Mutating an antibody Fv against a Balneolaceae N-acetyltransferase domain protein

The target is an N-acetyltransferase domain-containing protein from Balneolaceae.

Target sequence: MKLFDLKTGDWIEAEISLASNKDIDQIKFSKEFLFDWSQEKSNSVFKILERSSGNILGLISVTDFAKELRIHINLLEVSKPNTGRNKRIEGIAGRLISFVVKESFKKGYNGFVSLRPKTALVKHYKTKYGFKELGKVMVIDGIDALQLIRKFDKQ

Starting Fv: VH: QVQLVQSGAEVKETGESLNISCKVSGNTSTFSVVSWVRQMPGNGLEWMGRIRPSFSHTNYRPSFQGHVTISADKSTSTAYLQWRSLKASDTAMYYCARMDSVERPDSDEDSDVDIWGQGTMVTVSS VL: EIVMTQSPLTLPVTPGAPASISCRSSQSLLNGFGKNDLDWYLQKPGQSPQLLIYLVSNRASGVPDRFSGSGSGTDFTLKISRVEAEDVGVYYCMQILGYLDFGQGTRLEIK

The site centres on target residues D64 to I71, where charged K67, E68 and R70 lie among nonpolar F65, A66 and L69. Target F46, V62 and K107 lie toward the light chain, and F112, L134, V137 and V139 toward the heavy chain. Numbering is sequential along each chain and follows no antibody scheme. All structures and outcomes here are computed predictions about the interface, not measurements.

1. The first mutant combines heavy-chain F31H and V33Y in CDR-H1. F31 rests against target E68, R70, F112, V137 and V139, and V33 against target E68. The pair is predicted to impair binding severely. No reliable placement on the target emerges, so the new contacts are unknown. Histidine may be too polar for this patch, or tyrosine too large for the valine's space.

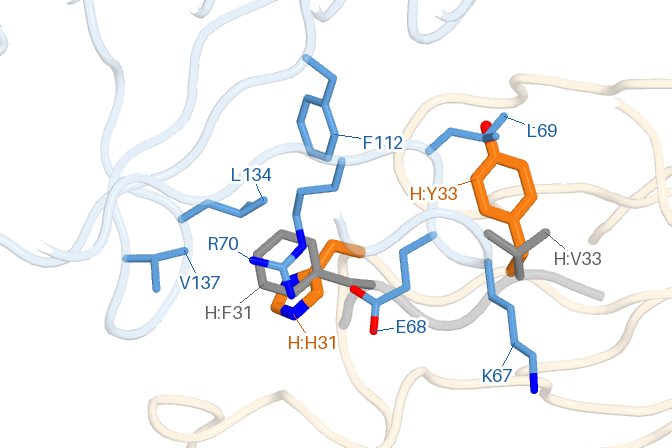
Heavy-chain F31H and V33Y near target E68, R70 and F112, with old side chains in gray, new ones in orange and target residues in blue. Only one of the repeated predictions is pictured each time, with dashes for its possible hydrogen bonds; the text goes by what most predictions agree on, which may be fewer bonds.

2. Heavy-chain V33I is paired with R52L in CDR-H2. V33 touches target E68, while R52 hydrogen-bonds to the backbone of target E68 and L69 and leans on F112. Computed binding goes down sharply, and the arrangement of the complex is uncertain. A leucine side chain cannot donate those hydrogen bonds, a plausible cause, though isoleucine's extra bulk may also matter.

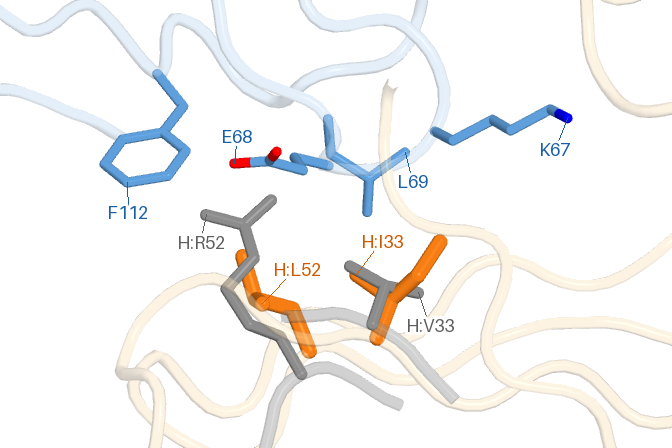
Heavy-chain R52L and V33I beside target K67, E68, L69 and F112.

3. This mutant carries heavy-chain R104L and light-chain F33G. R104, in CDR-H3, touches target F65 and forms a salt bridge with E68, close to the like-charged R70. F33, in CDR-L1, nestles among target S44, F46, V62, D64, I71, E103 and K107, its backbone hydrogen-bonded to S44. The mutations are expected to reduce affinity greatly. No dependable binding geometry results. Glycine would leave the pocket empty and leucine would forfeit the salt bridge, but their effects cannot be separated.

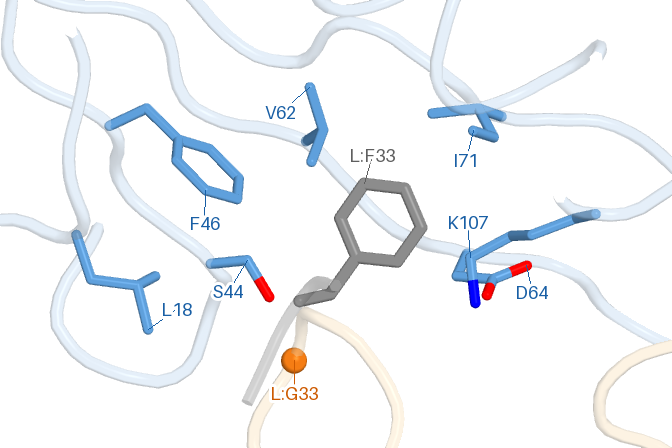
Light-chain F33G among target S44, F46, V62, I71 and K107.

4. Heavy-chain M99L alters a CDR-H3 residue lying against target K67, and light-chain F33Y adds a hydroxyl to the ring beside target F46, V62 and I71. Together they are expected to hurt badly. The Fv cannot be placed with confidence. The pocket may lack room for a hydroxyl, or branched leucine may fit less well than flexible methionine.

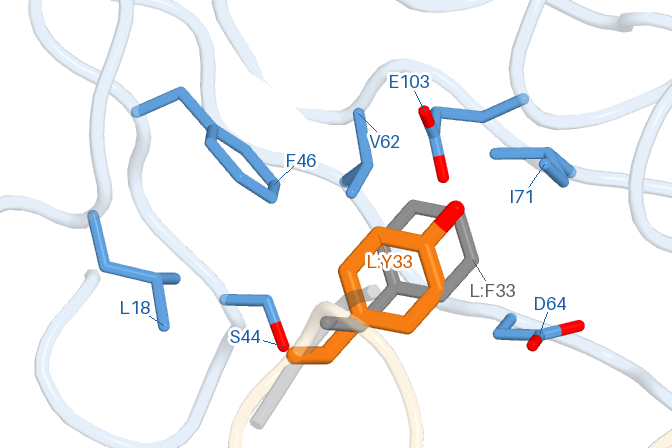
Light-chain F33Y with target L18, F46, V62 and I71.

5. Heavy-chain D114E lengthens a CDR-H3 acid that forms a salt bridge with target K67. The mutation is predicted to improve binding, and this mutant replaces the starting Fv as the best design so far. The bridge persists, heavy-chain D108 gains another with target K136, and light-chain K35 hydrogen-bonds to the backbone of target S42. Heavy-chain F31 and H57 lose touch with target E68 and F112, respectively. The extra methylene probably lets the Fv settle differently while still holding the lysine.

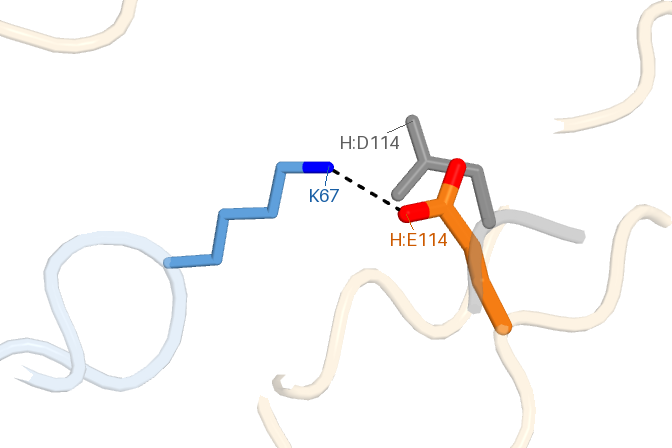
Heavy-chain D114E beside target K67.

6. Heavy-chain F55L and D106S are made on this new background. F55, in CDR-H2, covers target F112 and L134, while D106, in CDR-H3, pairs with target R70 and touches H72. Computed binding is about unchanged, and neither mutation is kept. L55 retains only target F112, and S106 has no stable partner. The salt bridges from heavy-chain R104 and D108 also disappear, which suggests that these CDR-H3 charge pairs contribute little.

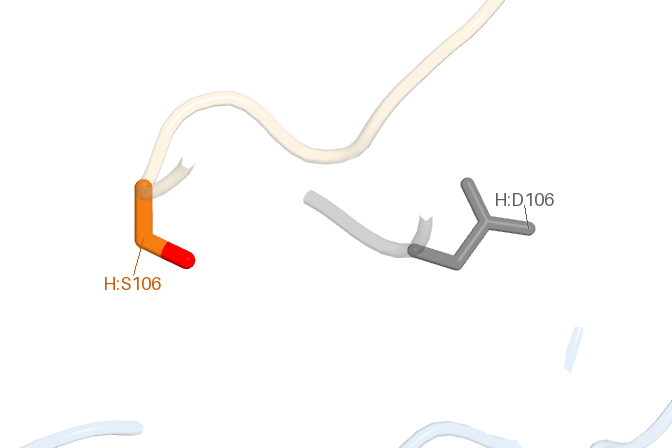
Heavy-chain D106S, with the old binder laid onto the new pose and no target residue near enough to draw.

7. Heavy-chain F31Y comes with V33R. F31 now contacts target R70, F112, S114, V137 and V139, and V33 still meets target E68. A large loss of affinity is expected. The model offers no trustworthy complex to inspect. Arginine could in principle pair with target E68, but it may be too long for this spot, and the tyrosine hydroxyl may sit poorly among nonpolar neighbours.

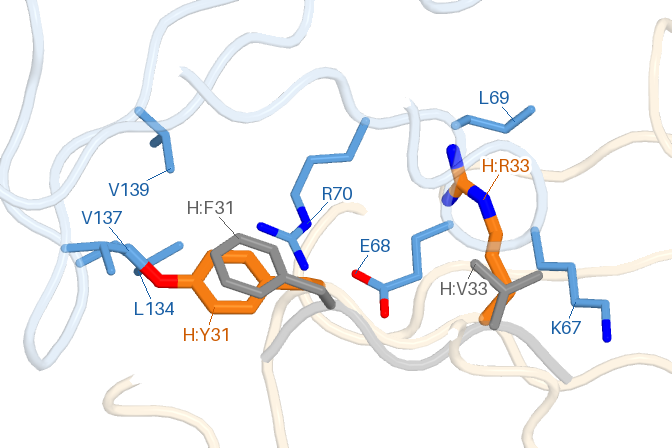
Heavy-chain F31Y and V33R near target E68, R70, V137 and V139.

8. The mutations here are heavy-chain R52K and E103Q. R52 hydrogen-bonds to the backbone of target E68 and L69 and lies against L69 and F112, whereas E103, in CDR-H3, only grazes target F65. The pair is expected to enhance affinity, and both are carried forward. K52 keeps the hydrogen bonds, Q103 stays marginal, and heavy-chain F31 and S101 close in on target E68. Lysine may fit the backbone carbonyls more compactly, or removing an acid may ease the approach to that glutamate.

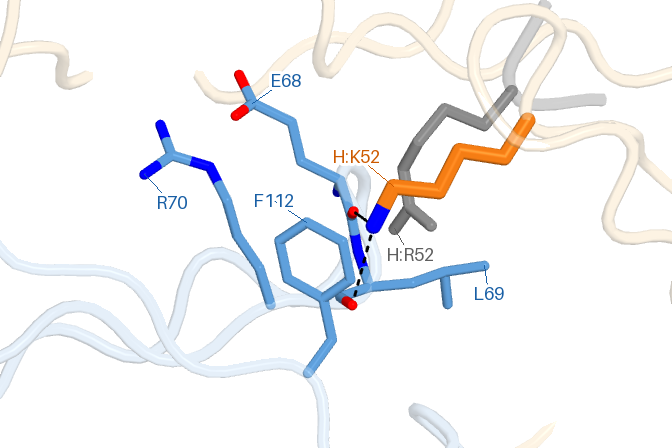
Heavy-chain R52K with target E68, L69, R70 and F112.

9. Heavy-chain F31W is combined with E114Y. F31 spans target E68, R70, F112, L134, V137 and V139, and E114 holds the salt bridge to target K67. Computed binding goes down steeply. W31 reaches the same residues, but Y114 finds no lasting contact. Heavy-chain S101 loses its hold on target F65 and its hydrogen bond to E68, although heavy-chain R50 gains one to the backbone of target G108. The missing salt bridge is the likelier cause, though tryptophan's bulk may contribute.

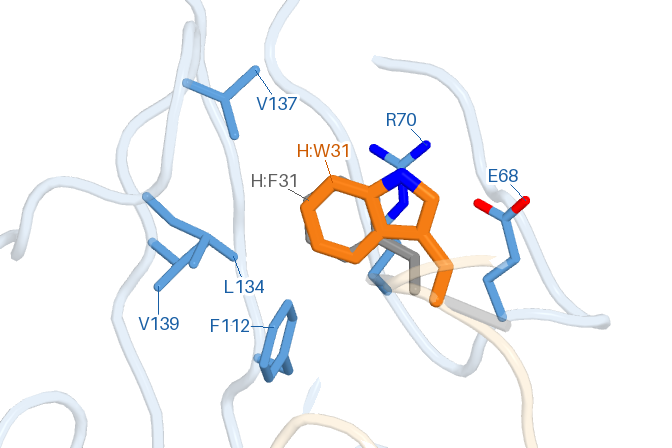
Heavy-chain F31W against target R70, F112, L134, V137 and V139.

10. Heavy-chain V33Q and P105M replace a valine touching target E68 and L69 and a CDR-H3 proline touching target F65. This mutant is predicted to impair binding greatly. Q33 only brushes target K67 and E68, M105 has no steady contact, and heavy-chain F31 and S101 come away from target E68. Every larger residue tried at heavy-chain 33 accompanies a large predicted loss, suggesting tight space, although each comes with a second mutation.

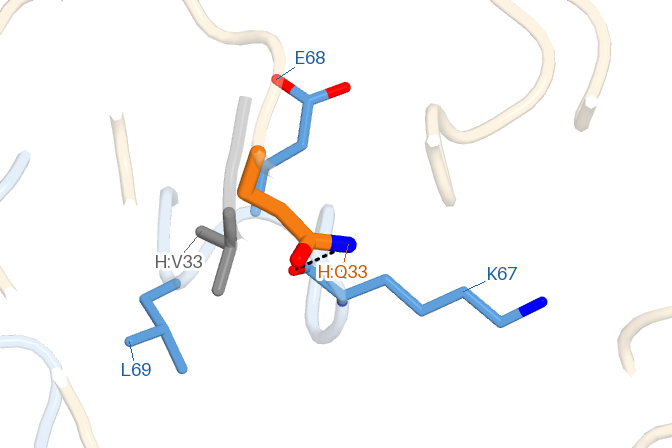
Heavy-chain V33Q beside target K67, E68 and L69.

11. Heavy-chain D106N is tested with light-chain F33Y. D106 pairs with target R70 and touches H72, and F33 occupies the pocket around target F46 and V62. The combination is expected to reduce affinity sharply. N106 merely skims target R116. Y33 keeps target S44, F46, V62 and D64 but loses I71, E103 and K107. Since removing the same acid is tolerated in mutant 6, suspicion falls on tyrosine, whose hydroxyl may keep the ring from seating fully.

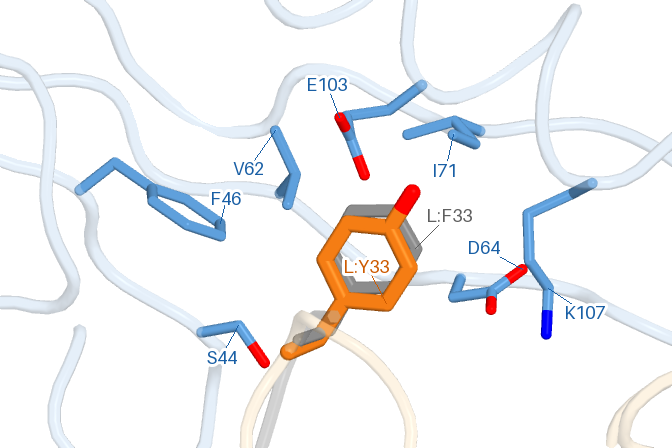
Light-chain F33Y with target F46, V62, I71, E103 and K107.

12. Heavy-chain F31L shrinks the residue on the target patch around F112 and V137. Light-chain D37N neutralises a CDR-L1 acid that pairs with target K107 but lies near target D64. Predicted binding stays about level, so the best design so far stands. L31 touches only target R70 and F112, and N37 scarcely reaches target A66. The contacts do not readily explain this tolerance, though relief of repulsion from target D64 may offset the losses.

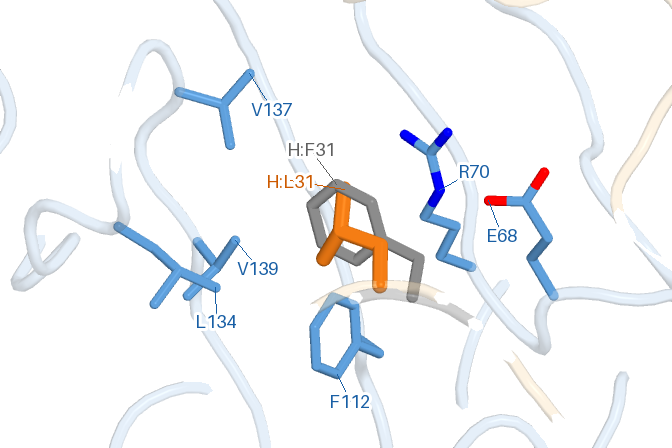
Heavy-chain F31L near target R70, F112, L134 and V137.

13. Heavy-chain S101Y and light-chain D37F introduce two aromatic rings. S101, in CDR-H3, sits against target F65 and E68, with a hydrogen bond from its backbone to E68, and D37 bridges to target K107. The pair is expected to hurt. Y101 lies against target K67 instead, F37 meets target D64 and A66, and light-chain L97 loses a backbone hydrogen bond to target K107. The new packing, even with a hydrogen bond gained between light-chain N31 and target D64, apparently fails to repay the lost polar contacts.

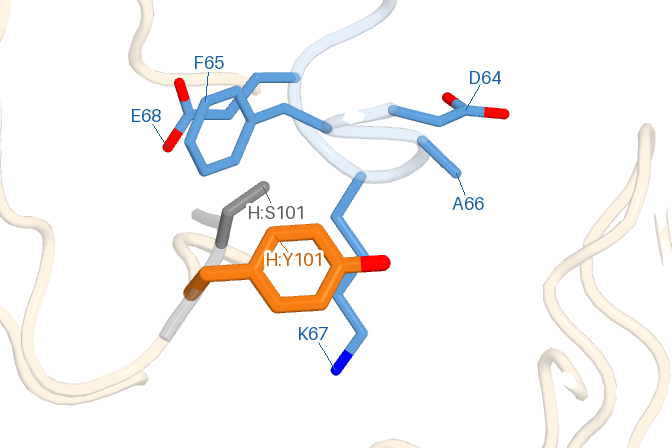
Heavy-chain S101Y along target D64, F65, A66, K67 and E68.

14. Heavy-chain H57R accompanies D100V. H57, in CDR-H2, lightly touches target G108 and N110, and D100, in CDR-H3, sits near the like-charged target E68. Computed binding goes up, and both mutations are kept. R57 rests on target N110, while V100 makes only glancing contact with target K67 and E68. Heavy-chain S101 gains a hydrogen bond to the backbone of target A66, though heavy-chain P105 and D106 let go of target F65 and R70. Less repulsion and the added contacts are both plausible causes.

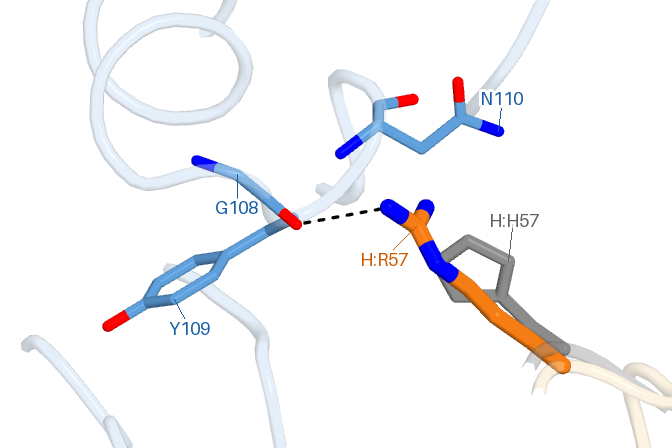
Heavy-chain H57R next to target G108, Y109 and N110.

15. Heavy-chain R50Y is joined by light-chain L97T. R50, in CDR-H2, lies against target L69, and L97, in CDR-L3, just reaches target K107. The mutations are predicted to impair binding. Both new residues keep those contacts, and the only loss is between heavy-chain V33 and target K67, so the contacts offer little explanation.

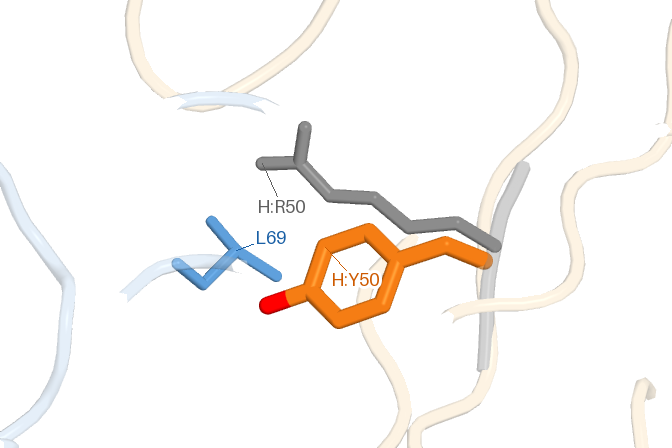
Heavy-chain R50Y beside target L69.

16. Light-chain K35L replaces the CDR-L1 lysine that hydrogen-bonds to the backbone of target S42. This single mutation is expected to reduce affinity greatly. L35 loses the bond and only grazes target S44. The position probably needs a long, polar donor that can reach the backbone carbonyl.

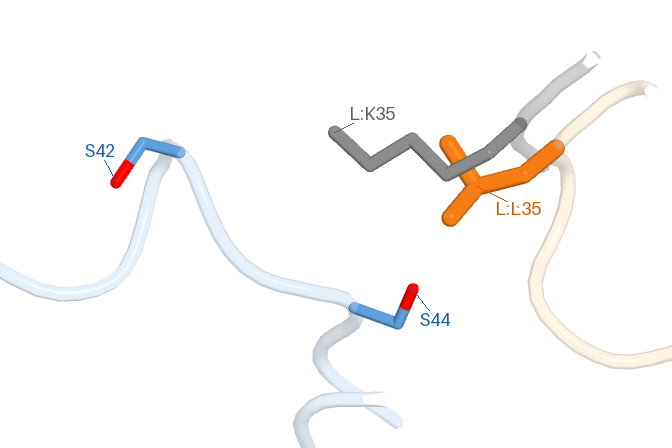
Light-chain K35L near target S42 and S44.

The best design overall is mutant 14, with heavy-chain R52K, H57R, D100V, E103Q and D114E and an unchanged light chain. It is predicted to bind far better than the starting Fv, and its interface is modelled with confidence.

Final Fv: VH: QVQLVQSGAEVKETGESLNISCKVSGNTSTFSVVSWVRQMPGNGLEWMGRIKPSFSRTNYRPSFQGHVTISADKSTSTAYLQWRSLKASDTAMYYCARMVSVQRPDSDEDSDVEIWGQGTMVTVSS VL: EIVMTQSPLTLPVTPGAPASISCRSSQSLLNGFGKNDLDWYLQKPGQSPQLLIYLVSNRASGVPDRFSGSGSGTDFTLKISRVEAEDVGVYYCMQILGYLDFGQGTRLEIK

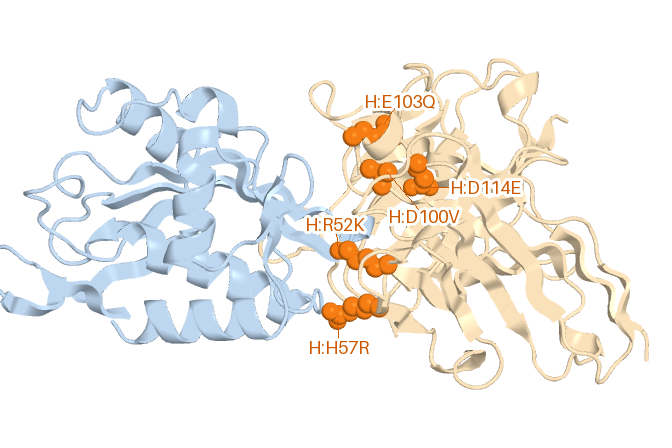
The whole final complex, with the target in pale blue, the binder in pale orange and side chains that differ from the start as orange spheres.

Against this target, the predictions favor surrounding target K67 with acids and hydrogen-bond partners: heavy-chain E114, preferred to aspartate, and light-chain D39 and Y41. They also favor donors to the target's backbone, with light-chain K35 reaching S42, heavy-chain K52 reaching E68 and L69, and the small heavy-chain S101 reaching A66 and K67. Among these, only positions 114 and 35 are tested alone.

For nonpolar contacts, the predictions favor phenylalanine at light-chain 33, in the pocket of target F46, V62 and I71, and a compact valine at heavy-chain 33. Phenylalanine or leucine suits heavy-chain 31 and 55 near target F112. A neutral residue at heavy-chain 100, near target E68, is favored together with arginine at heavy-chain 57. The predictions argue against enlarging heavy-chain V33 or S101, removing or hydroxylating the light-chain F33 ring, and giving up the backbone hydrogen bonds or the salt bridge from heavy-chain 114 to target K67.